# Side-chain preferences of a nanobody against a FlgD/Vpr Ig-like domain

A phenylalanine projects from a strand of the target, near a loop bearing two consecutive leucines. This hydrophobic patch belongs to a FlgD/Vpr Ig-like domain-containing protein from a candidate division KSB1 bacterium, and the binder is a 113-residue nanobody.

Target sequence: MRYQISEQGIVSLKIYNLLGQEVKLLLEKKQAPGVYSLKWNGMNNLGLSVPSGVYFLSIEVKNDKGVVFSQIKKMTLLR

Starting nanobody: QVQLVESGGGLVQPGRSLRLSCAASGYTISDKLVAWYRQAPGKQRELVASIYDADLTYYADSVKGRFTISRDNGKNTVYLQMNSLKPEDTAVYYCNVIPPDYWGQGTQVTVSS

Here is the predicted structure of the unmutated complex.
């Protein structure tokens, strides 16, 4: 999974299902502007595999003024 | 200032229809996952419907065939068309957007004979 950060801040990457439920917190840390890659192994926060289907990568960047960037990307998990 | 504002709730008789609106201001929801939830007194909040785009929607079994979720990106608004309303549909209905995880204040729907 590829993502781009245009402004420095605390970046949160999460996986959601179609029901809007959080499946996985992939990353939450400060990142500088740039293009990044990250892999999701198809497991939830409890380390359990999730079913094949449609999932969403949520990208959120926060700084002292709040959320300055947010994006969602659709993806399909095949198992 | 980011706001989600629900509207369109009210008191109606069983079998009637209502259309709820979720209007966003301060950010664009056209590329977001948007959902309607409801919470009846003494019950947990439950998912009613969600939409990513016209071909990727979800409905709870209790509303399938009666409710339709839709999106008007030109108005930055998501709708819930509620047909054939039942007393069991009585609840506060909330709009939710991800990302980020934003919630509206809710709109009351009451279905009573």
């Amino acid at each position: 999974m590829r993502y781009q950060i245009s402004e420095q801040g605390i970046v949160s990457l999460k996986i959601y299902n179609l029901l809007g439920q959080e499946v996985k917190l992939l990353l939450e840390k400060k990142q500088a502007p740039g293009v990044y890659s990250l892999k999701w192994n198809g497991m939830n926060n409890l380390g359990l595999s999730v079913p094949s289907g449609v999932y969403f990568l949520s990208i959120e960047v926060k700084n002292d003024k709040g959320v300055v960037f947010s994006q969602i990307k659709k993806m399909t998990l095949l198992r | 200032q980011v706001q989600l504002v629900e509207s369109g709730g009210g008191l109606v008789q069983p079998g009637r229809s209502l259309r709820l609106s979720c209007a966003a201001s301060g950010y664009t929801i056209s590329d977001k996952l948007v959902a309607w939830y409801r919470q009846a007194p003494g019950k947990q909040r439950e998912l009613v419907a969600s939409i990513y785009d016209a071909d990727l929607t979800y409905y709870a079994d209790s509303v399938k065939g009666r409710f339709t979720i839709s999106r008007d990106n030109g108005k930055n608004t998501v709708y819930l068309q509620m047909n054939s309303l039942k007393p069991e549909d009585t609840a506060v209905y909330y709009c939710n957007v991800i990302p980020p995880d934003y919630w509206g204040q809710g709109t009351q729907v009451t279905v009573s004979s």

All structures and binding outcomes here are computed, and none has been checked by experiment. Numbering is sequential along each chain, without an antibody scheme, and residues belong to the binder unless assigned to the target. Each variant is built from and compared with the template, the best design so far.

## 1. L33K and D53S

With L33K and D53S, predicted affinity falls. In the template, Leu33 of CDR1 rests against target Leu18 and Phe56, while Asp53 of CDR2 grazes target Lys74. The variant has no reliable pose. A charge on the hydrophobic patch is a plausible cause, although the two swaps are not separated.

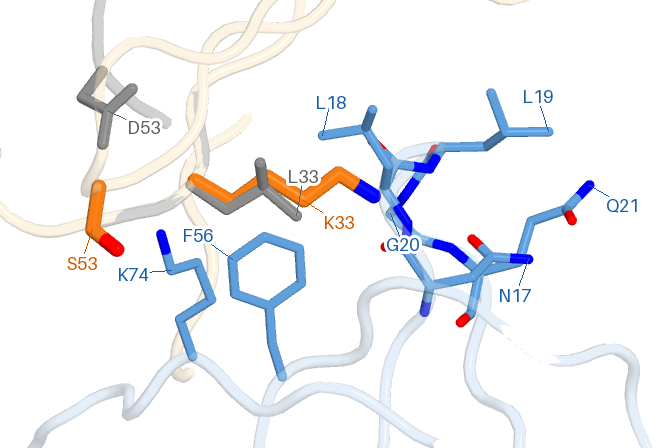
L33K and D53S laid onto the template's pose, with old side chains gray, new ones orange, and target residues including Leu18, Phe56 and Lys74 blue. Only one of the repeated predictions is pictured each time, with dashes for its possible hydrogen bonds; some don't hold up in repeat predictions, and the text doesn't count them.

## 2. T57M and I98W

After T57M and I98W, the modelled interaction is about as strong as before. Ile98 of CDR3 meets target Tyr16 and Gly20, whereas tryptophan spans target Tyr16, Phe56, Ser58 and Ile72. Position 57 gives up a marginal contact. Asp53 gains a salt bridge to target Lys74, but Tyr37 and Ser50 lose their hydrogen bonds to the backbone of the target's leucine loop. Gains and losses may cancel, and the template stays.

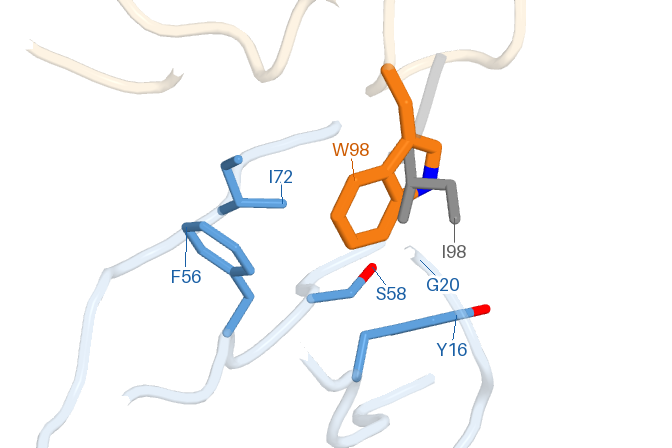
I98W with target Tyr16, Gly20, Phe56, Ser58 and Ile72.

## 3. Y52I

With Y52I, the nanobody is predicted to grip the target less well. Tyr52 of CDR2 lies against target Phe56 and Lys74, and the isoleucine variant cannot be placed with confidence. A short, branched side chain probably cannot replace the ring's flat surface.

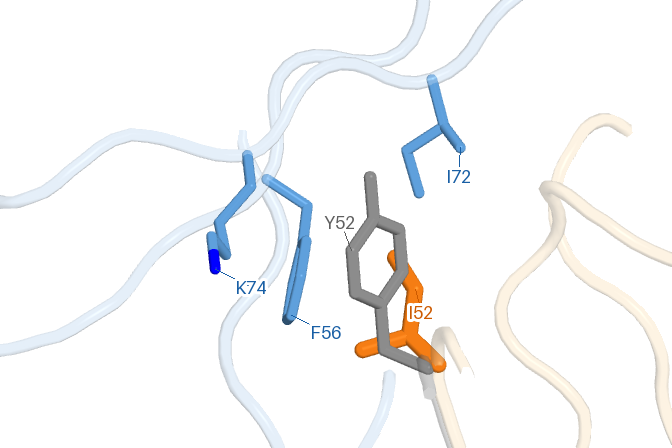
Y52I with target Phe56, Ile72 and Lys74.

## 4. K32R

Relative to the template, K32R raises predicted affinity. Lys32 of CDR1 only brushes target Ser70 and Ile72, but arginine hydrogen-bonds to both the backbone and side chain of that serine. Since the charge is unchanged, the gain likely comes from the guanidinium group's reach and multiple donors. This variant becomes the template.

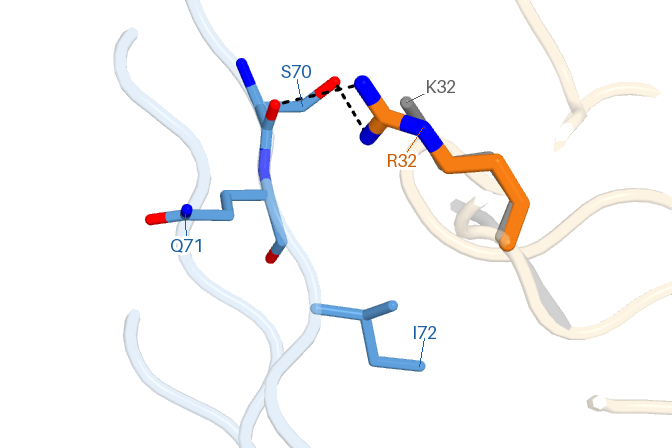
K32R with target Ser70, Gln71 and Ile72.

## 5. L56I and Y58K

For L56I and Y58K, computed binding worsens sharply. In CDR2, Leu56 covers target Leu18, Val54 and Phe56, and Tyr58 covers target Leu18 and Leu19. No dependable pose remains. Altered branching, a charge beside the leucines, or both may spoil the fit.

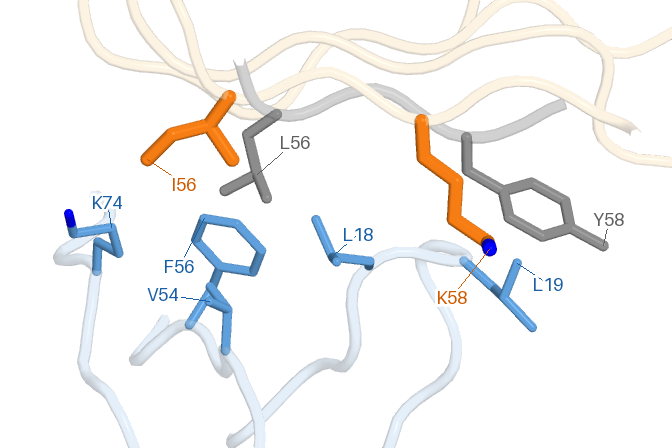
L56I and Y58K with target Leu18, Leu19, Val54 and Phe56.

## 6. Y58W and I98L

With Y58W and I98L, predicted affinity rises. Both positions keep their partners: target Leu18 and Leu19 for Trp58, and target Tyr16 and Gly20 for Leu98. Pro100 also gains contact with target Ser70. A broader ring and a reshaped aliphatic chain may fit the same surfaces more closely. Neither earns sole credit, and both enter the template.

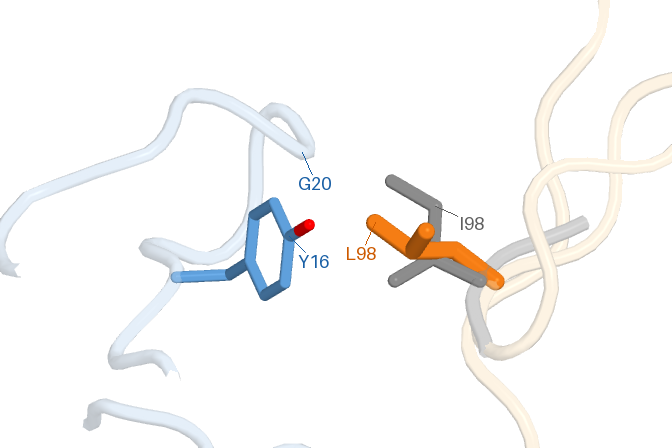
I98L with target Tyr16 and Gly20.

## 7. Y52V and P99D

Owing to Y52V and P99D, the modelled interaction is severely undermined. Pro99 of CDR3 sits against target Ser58, Ser70, Gln71 and Ile72, where aspartate could be costly to bury. Valine meanwhile removes the ring beside target Phe56. The variant's placement is uncertain, and either swap could be responsible.

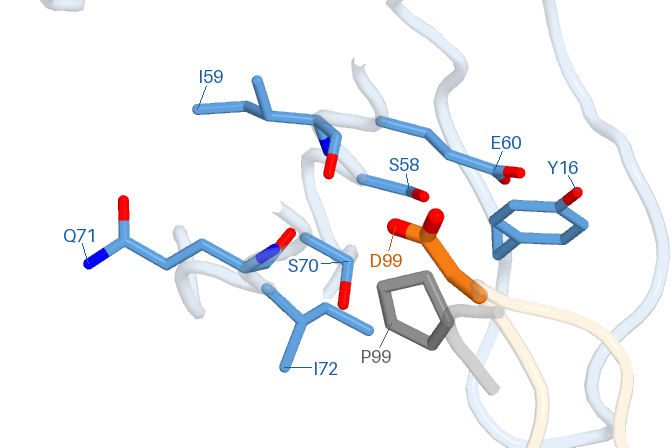
P99D laid onto the template's pose, with target Ser58, Glu60, Ser70 and Ile72.

## 8. R32S

With R32S, the binder is expected to hold the target far more weakly. The hydrogen bonds to target Ser70 give way to a glancing contact with target Ile72, and Leu98, Pro99 and Pro100 each lose a contact. Serine appears too short to replace arginine, which may also steady CDR3 on the target.

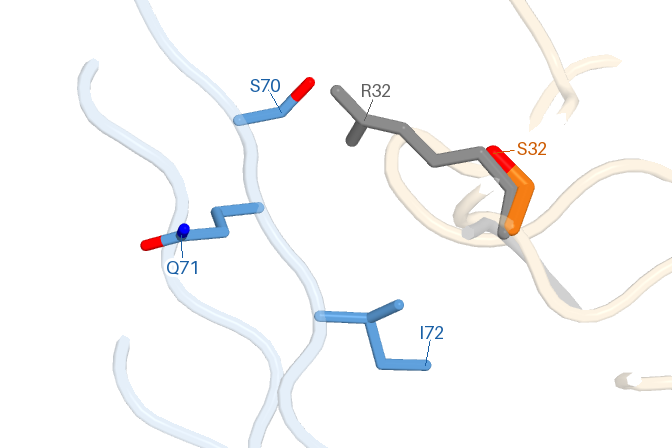
R32S with target Ser70, Gln71 and Ile72.

## 9. L33I and P100Y

Against the template, L33I and P100Y greatly lower predicted affinity. Ile33 retains target Leu18 and adds target Phe56. Tyr100 trades proline's packing against target Val67 and Ser70 for a hydrogen bond to that serine. Its neighbours shift, with Leu98 leaving target Tyr16 and Pro99 leaving target Ser58 and Ser70. This CDR3 rearrangement may outweigh the new contacts.

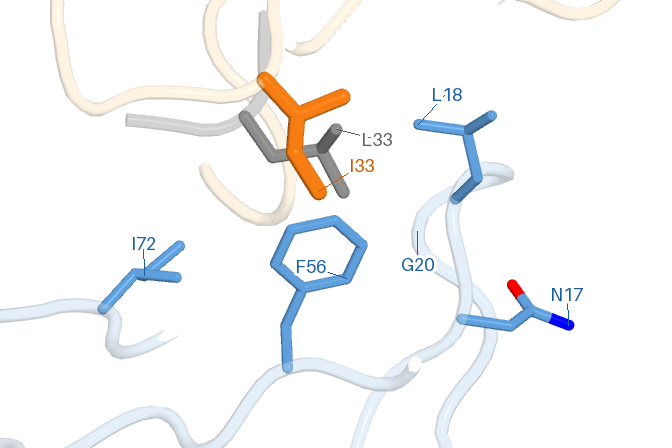
L33I with target Leu18, Phe56 and Ile72.

## 10. P99Y

In the case of P99Y, computed binding becomes much worse. Proline's fit against the target strands around Ser58 and Ile72 is replaced by no trustworthy pose. This lone swap suggests that the position needs proline's compactness, its backbone constraint, or both.

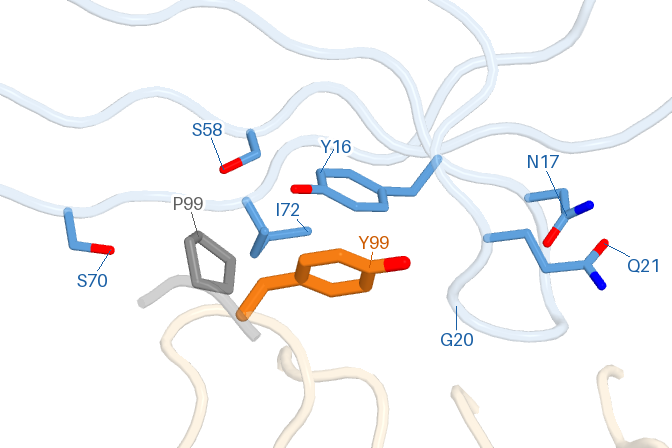
P99Y with target Tyr16, Ser58, Ser70 and Ile72.

## 11. L98A and Y102I

With L98A and Y102I, predicted affinity drops steeply, and the binding geometry is unresolved. Leu98 contacts target Tyr16 and Gly20 in the template, whereas Tyr102 only skims target Val67. Shortening the leucine is therefore the likelier cause, though it is not isolated.

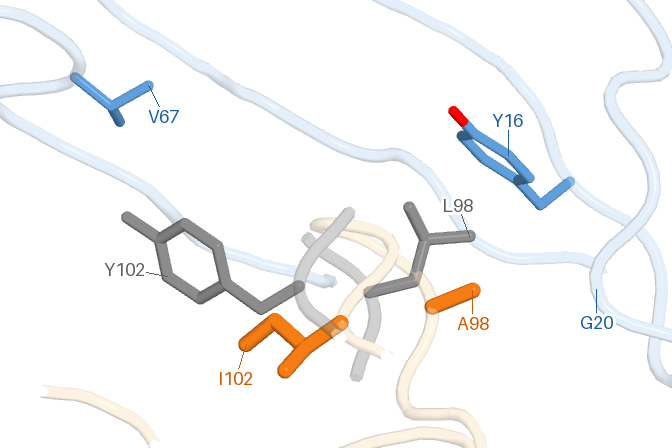
L98A and Y102I with target Tyr16, Gly20 and Val67.

## 12. Y27E and L98Q

Through Y27E and L98Q, the modelled interaction is greatly weakened. Gln98 hydrogen-bonds to the backbone of target Gly20 but gives up leucine's packing, and position 27 of CDR1 loses its faint touch on target Ser70. Arg32 and Pro99 also disengage from that serine. The new polar bond seems poor compensation.

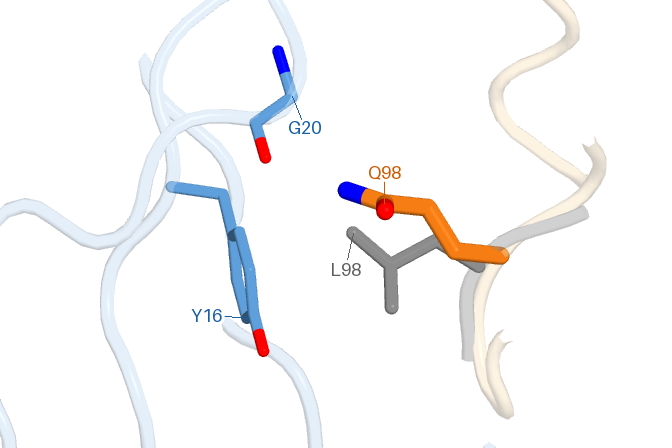
L98Q with target Tyr16 and Gly20.

## 13. R32L and Y52P

With R32L and Y52P, the predicted grip is far poorer, and no convincing pose emerges. Leucine cannot reproduce arginine's hydrogen bonds to target Ser70. Proline removes the aromatic surface facing target Phe56 and Lys74 and may also distort CDR2.

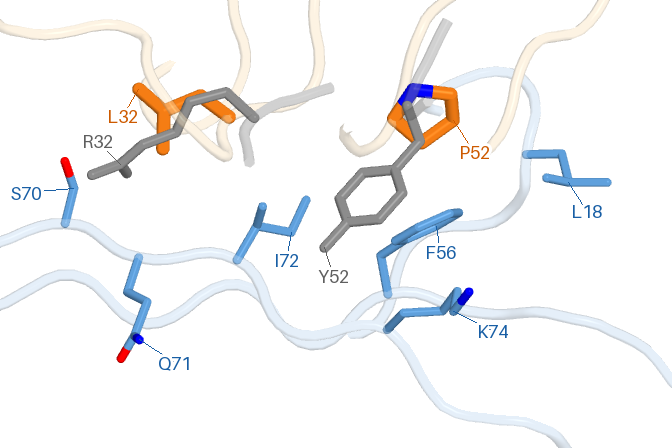
R32L and Y52P with target Phe56, Ser70 and Lys74.

## 14. R32L

With the template as baseline, R32L alone lowers predicted affinity drastically. The complex is again poorly defined, even with Tyr52 intact. Together with R32S, this suggests that target Ser70 calls for a partner that is both long and polar.

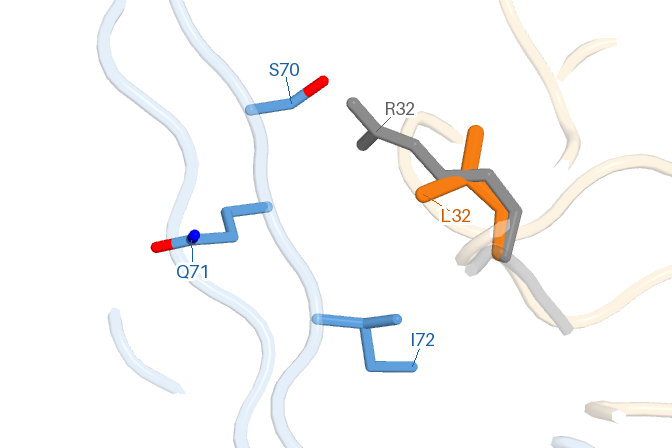
R32L laid onto the template's pose, with target Ser70, Gln71 and Ile72.

## 15. W58F and L98W

For W58F and L98W, computed binding deteriorates greatly, leaving no reliable pose. Phenylalanine offers less surface to target Leu18 and Leu19, while tryptophan adds bulk near target Tyr16. Because Trp98 is tolerated in variant 2, size alone cannot explain the result, and the surrounding sequence probably matters.

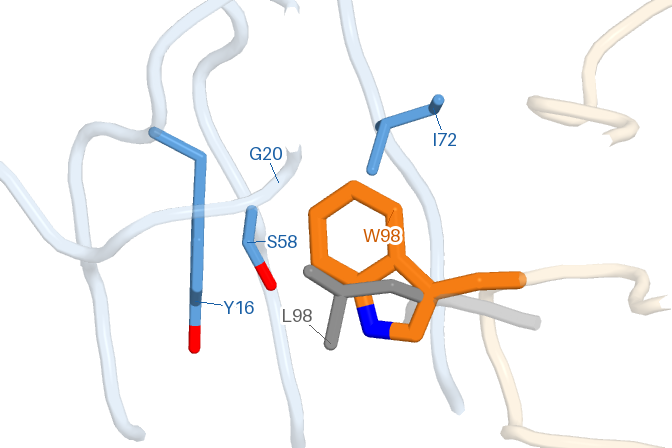
L98W with target Tyr16, Gly20, Ser58 and Ile72.

## 16. Y27I and D31G

With Y27I and D31G, expected affinity falls sharply. Position 27 loses its slight contact with target Ser70, position 31 still grazes target Ile72, and Pro100 leaves target Val67 and Ser70. The swapped residues' own contacts explain little, so a change in CDR1 shape or flexibility may be involved.

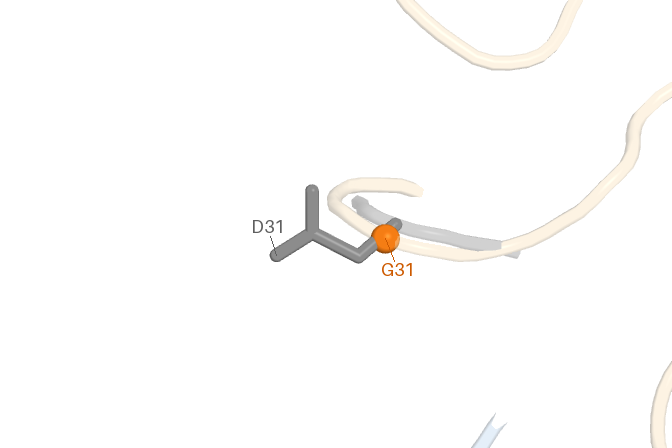
D31G, with no target residue near enough to be drawn.

## 17. I29V and W58Y

Due to I29V and W58Y, the modelled interaction is undermined. Neither residue at position 29 steadily touches the target, and Tyr58 meets target Leu18 and Leu19 just as tryptophan does. Leu33 even gains target Phe56. The contacts do not explain the loss, although it agrees with variant 6 in suggesting a preference for Trp58.

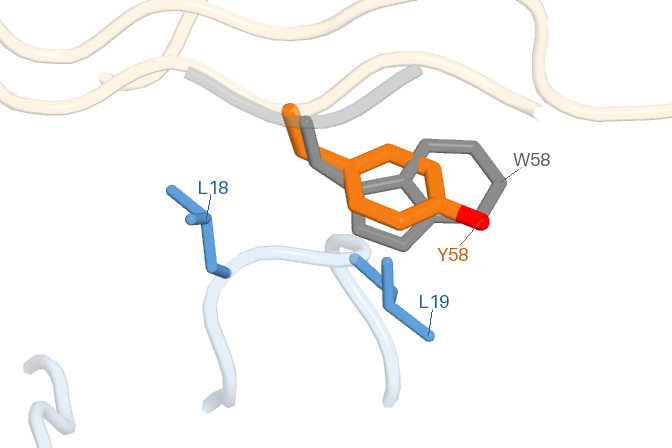
W58Y with target Leu18 and Leu19.

## 18. Y27R and Y52L

With Y27R and Y52L, the nanobody is predicted to grip much less firmly. Arg27, like tyrosine, scarcely reaches target Ser70. Leu52 keeps target Phe56 and Lys74 and adds target Leu18, but Leu56 and Trp58 both lose that leucine, and Leu56 also leaves target Phe56. CDR2 packing appears disrupted despite a new salt bridge from Asp53 to target Lys74.

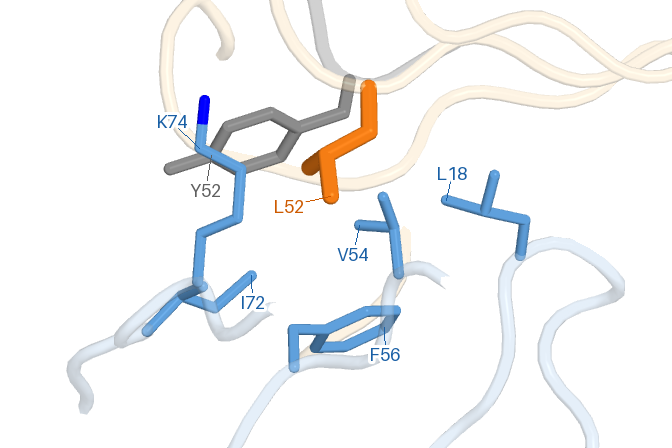
Y52L with target Leu18, Val54, Phe56 and Lys74.

## 19. Y52F and D101R

In the case of Y52F and D101R, computed binding improves. Phe52 preserves the contacts with target Phe56 and Lys74, so tyrosine's hydroxyl seems dispensable. In CDR3, Asp101 has no steady partner, whereas arginine hydrogen-bonds to the backbone of target Gly20, a residue Leu98 now releases. Target Lys74 gains a salt bridge with Asp53 and packing from Leu56, and Pro99 reaches target Glu60. Both swaps are carried forward, with their separate contributions unknown.

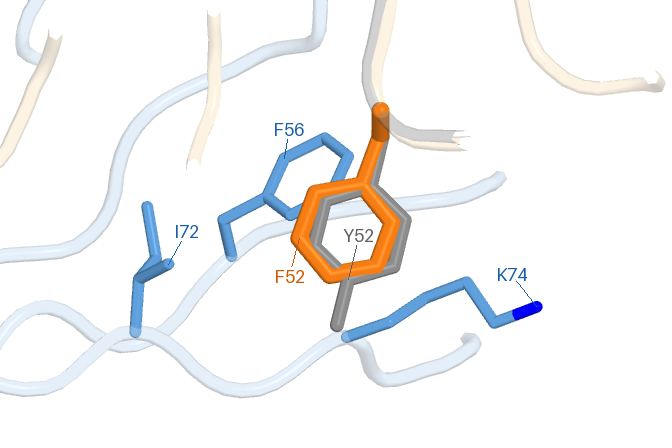
Y52F with target Phe56, Ile72 and Lys74.

## What the target asks of a binder

Variant 19 is the best design overall. It carries K32R, Y52F, Y58W, I98L and D101R, has a confidently modelled interface, and is predicted to bind far better than the starting nanobody.

Final sequence: QVQLVESGGGLVQPGRSLRLSCAASGYTISDRLVAWYRQAPGKQRELVASIFDADLTWYADSVKGRFTISRDNGKNTVYLQMNSLKPEDTAVYYCNVLPPRYWGQGTQVTVSS

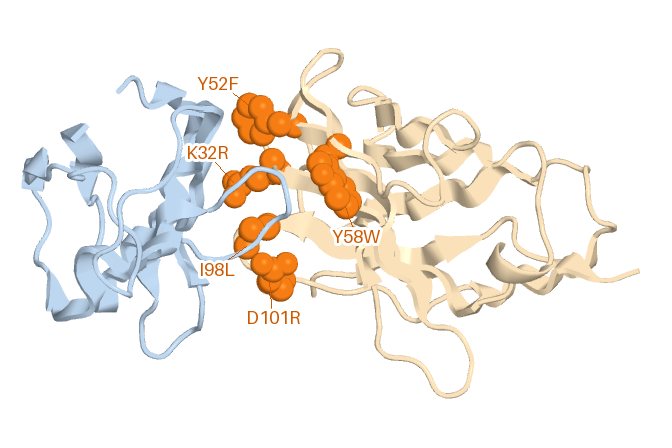
The final complex, with the target pale blue, the binder pale orange, and side chains that differ from the start as orange spheres.

The predictions favor hydrophobic cover for target Leu18, Leu19, Val54 and Phe56, supplied by Leu33, Leu47, Leu56, an aromatic ring at position 52 and, probably best, tryptophan at 58. In CDR3 they favor leucine at 98 against target Tyr16 and proline at 99 against the strands, with less direct support for proline at 100.

Polar contacts surround this packing. Arginine at 32, bonded to target Ser70, is the one gain traced to a single swap. The best design also pairs Asp53 with target Lys74 and binds the target loop's backbone through Ser50 and Arg101.

The predictions disfavor a short or nonpolar residue at 32, an aliphatic one at 52 and a bulky one at 99. Paired swaps further caution against charges at 33, 58 or 99 and against a small or polar residue at 98. A new contact is unlikely to help when it displaces the packing around it.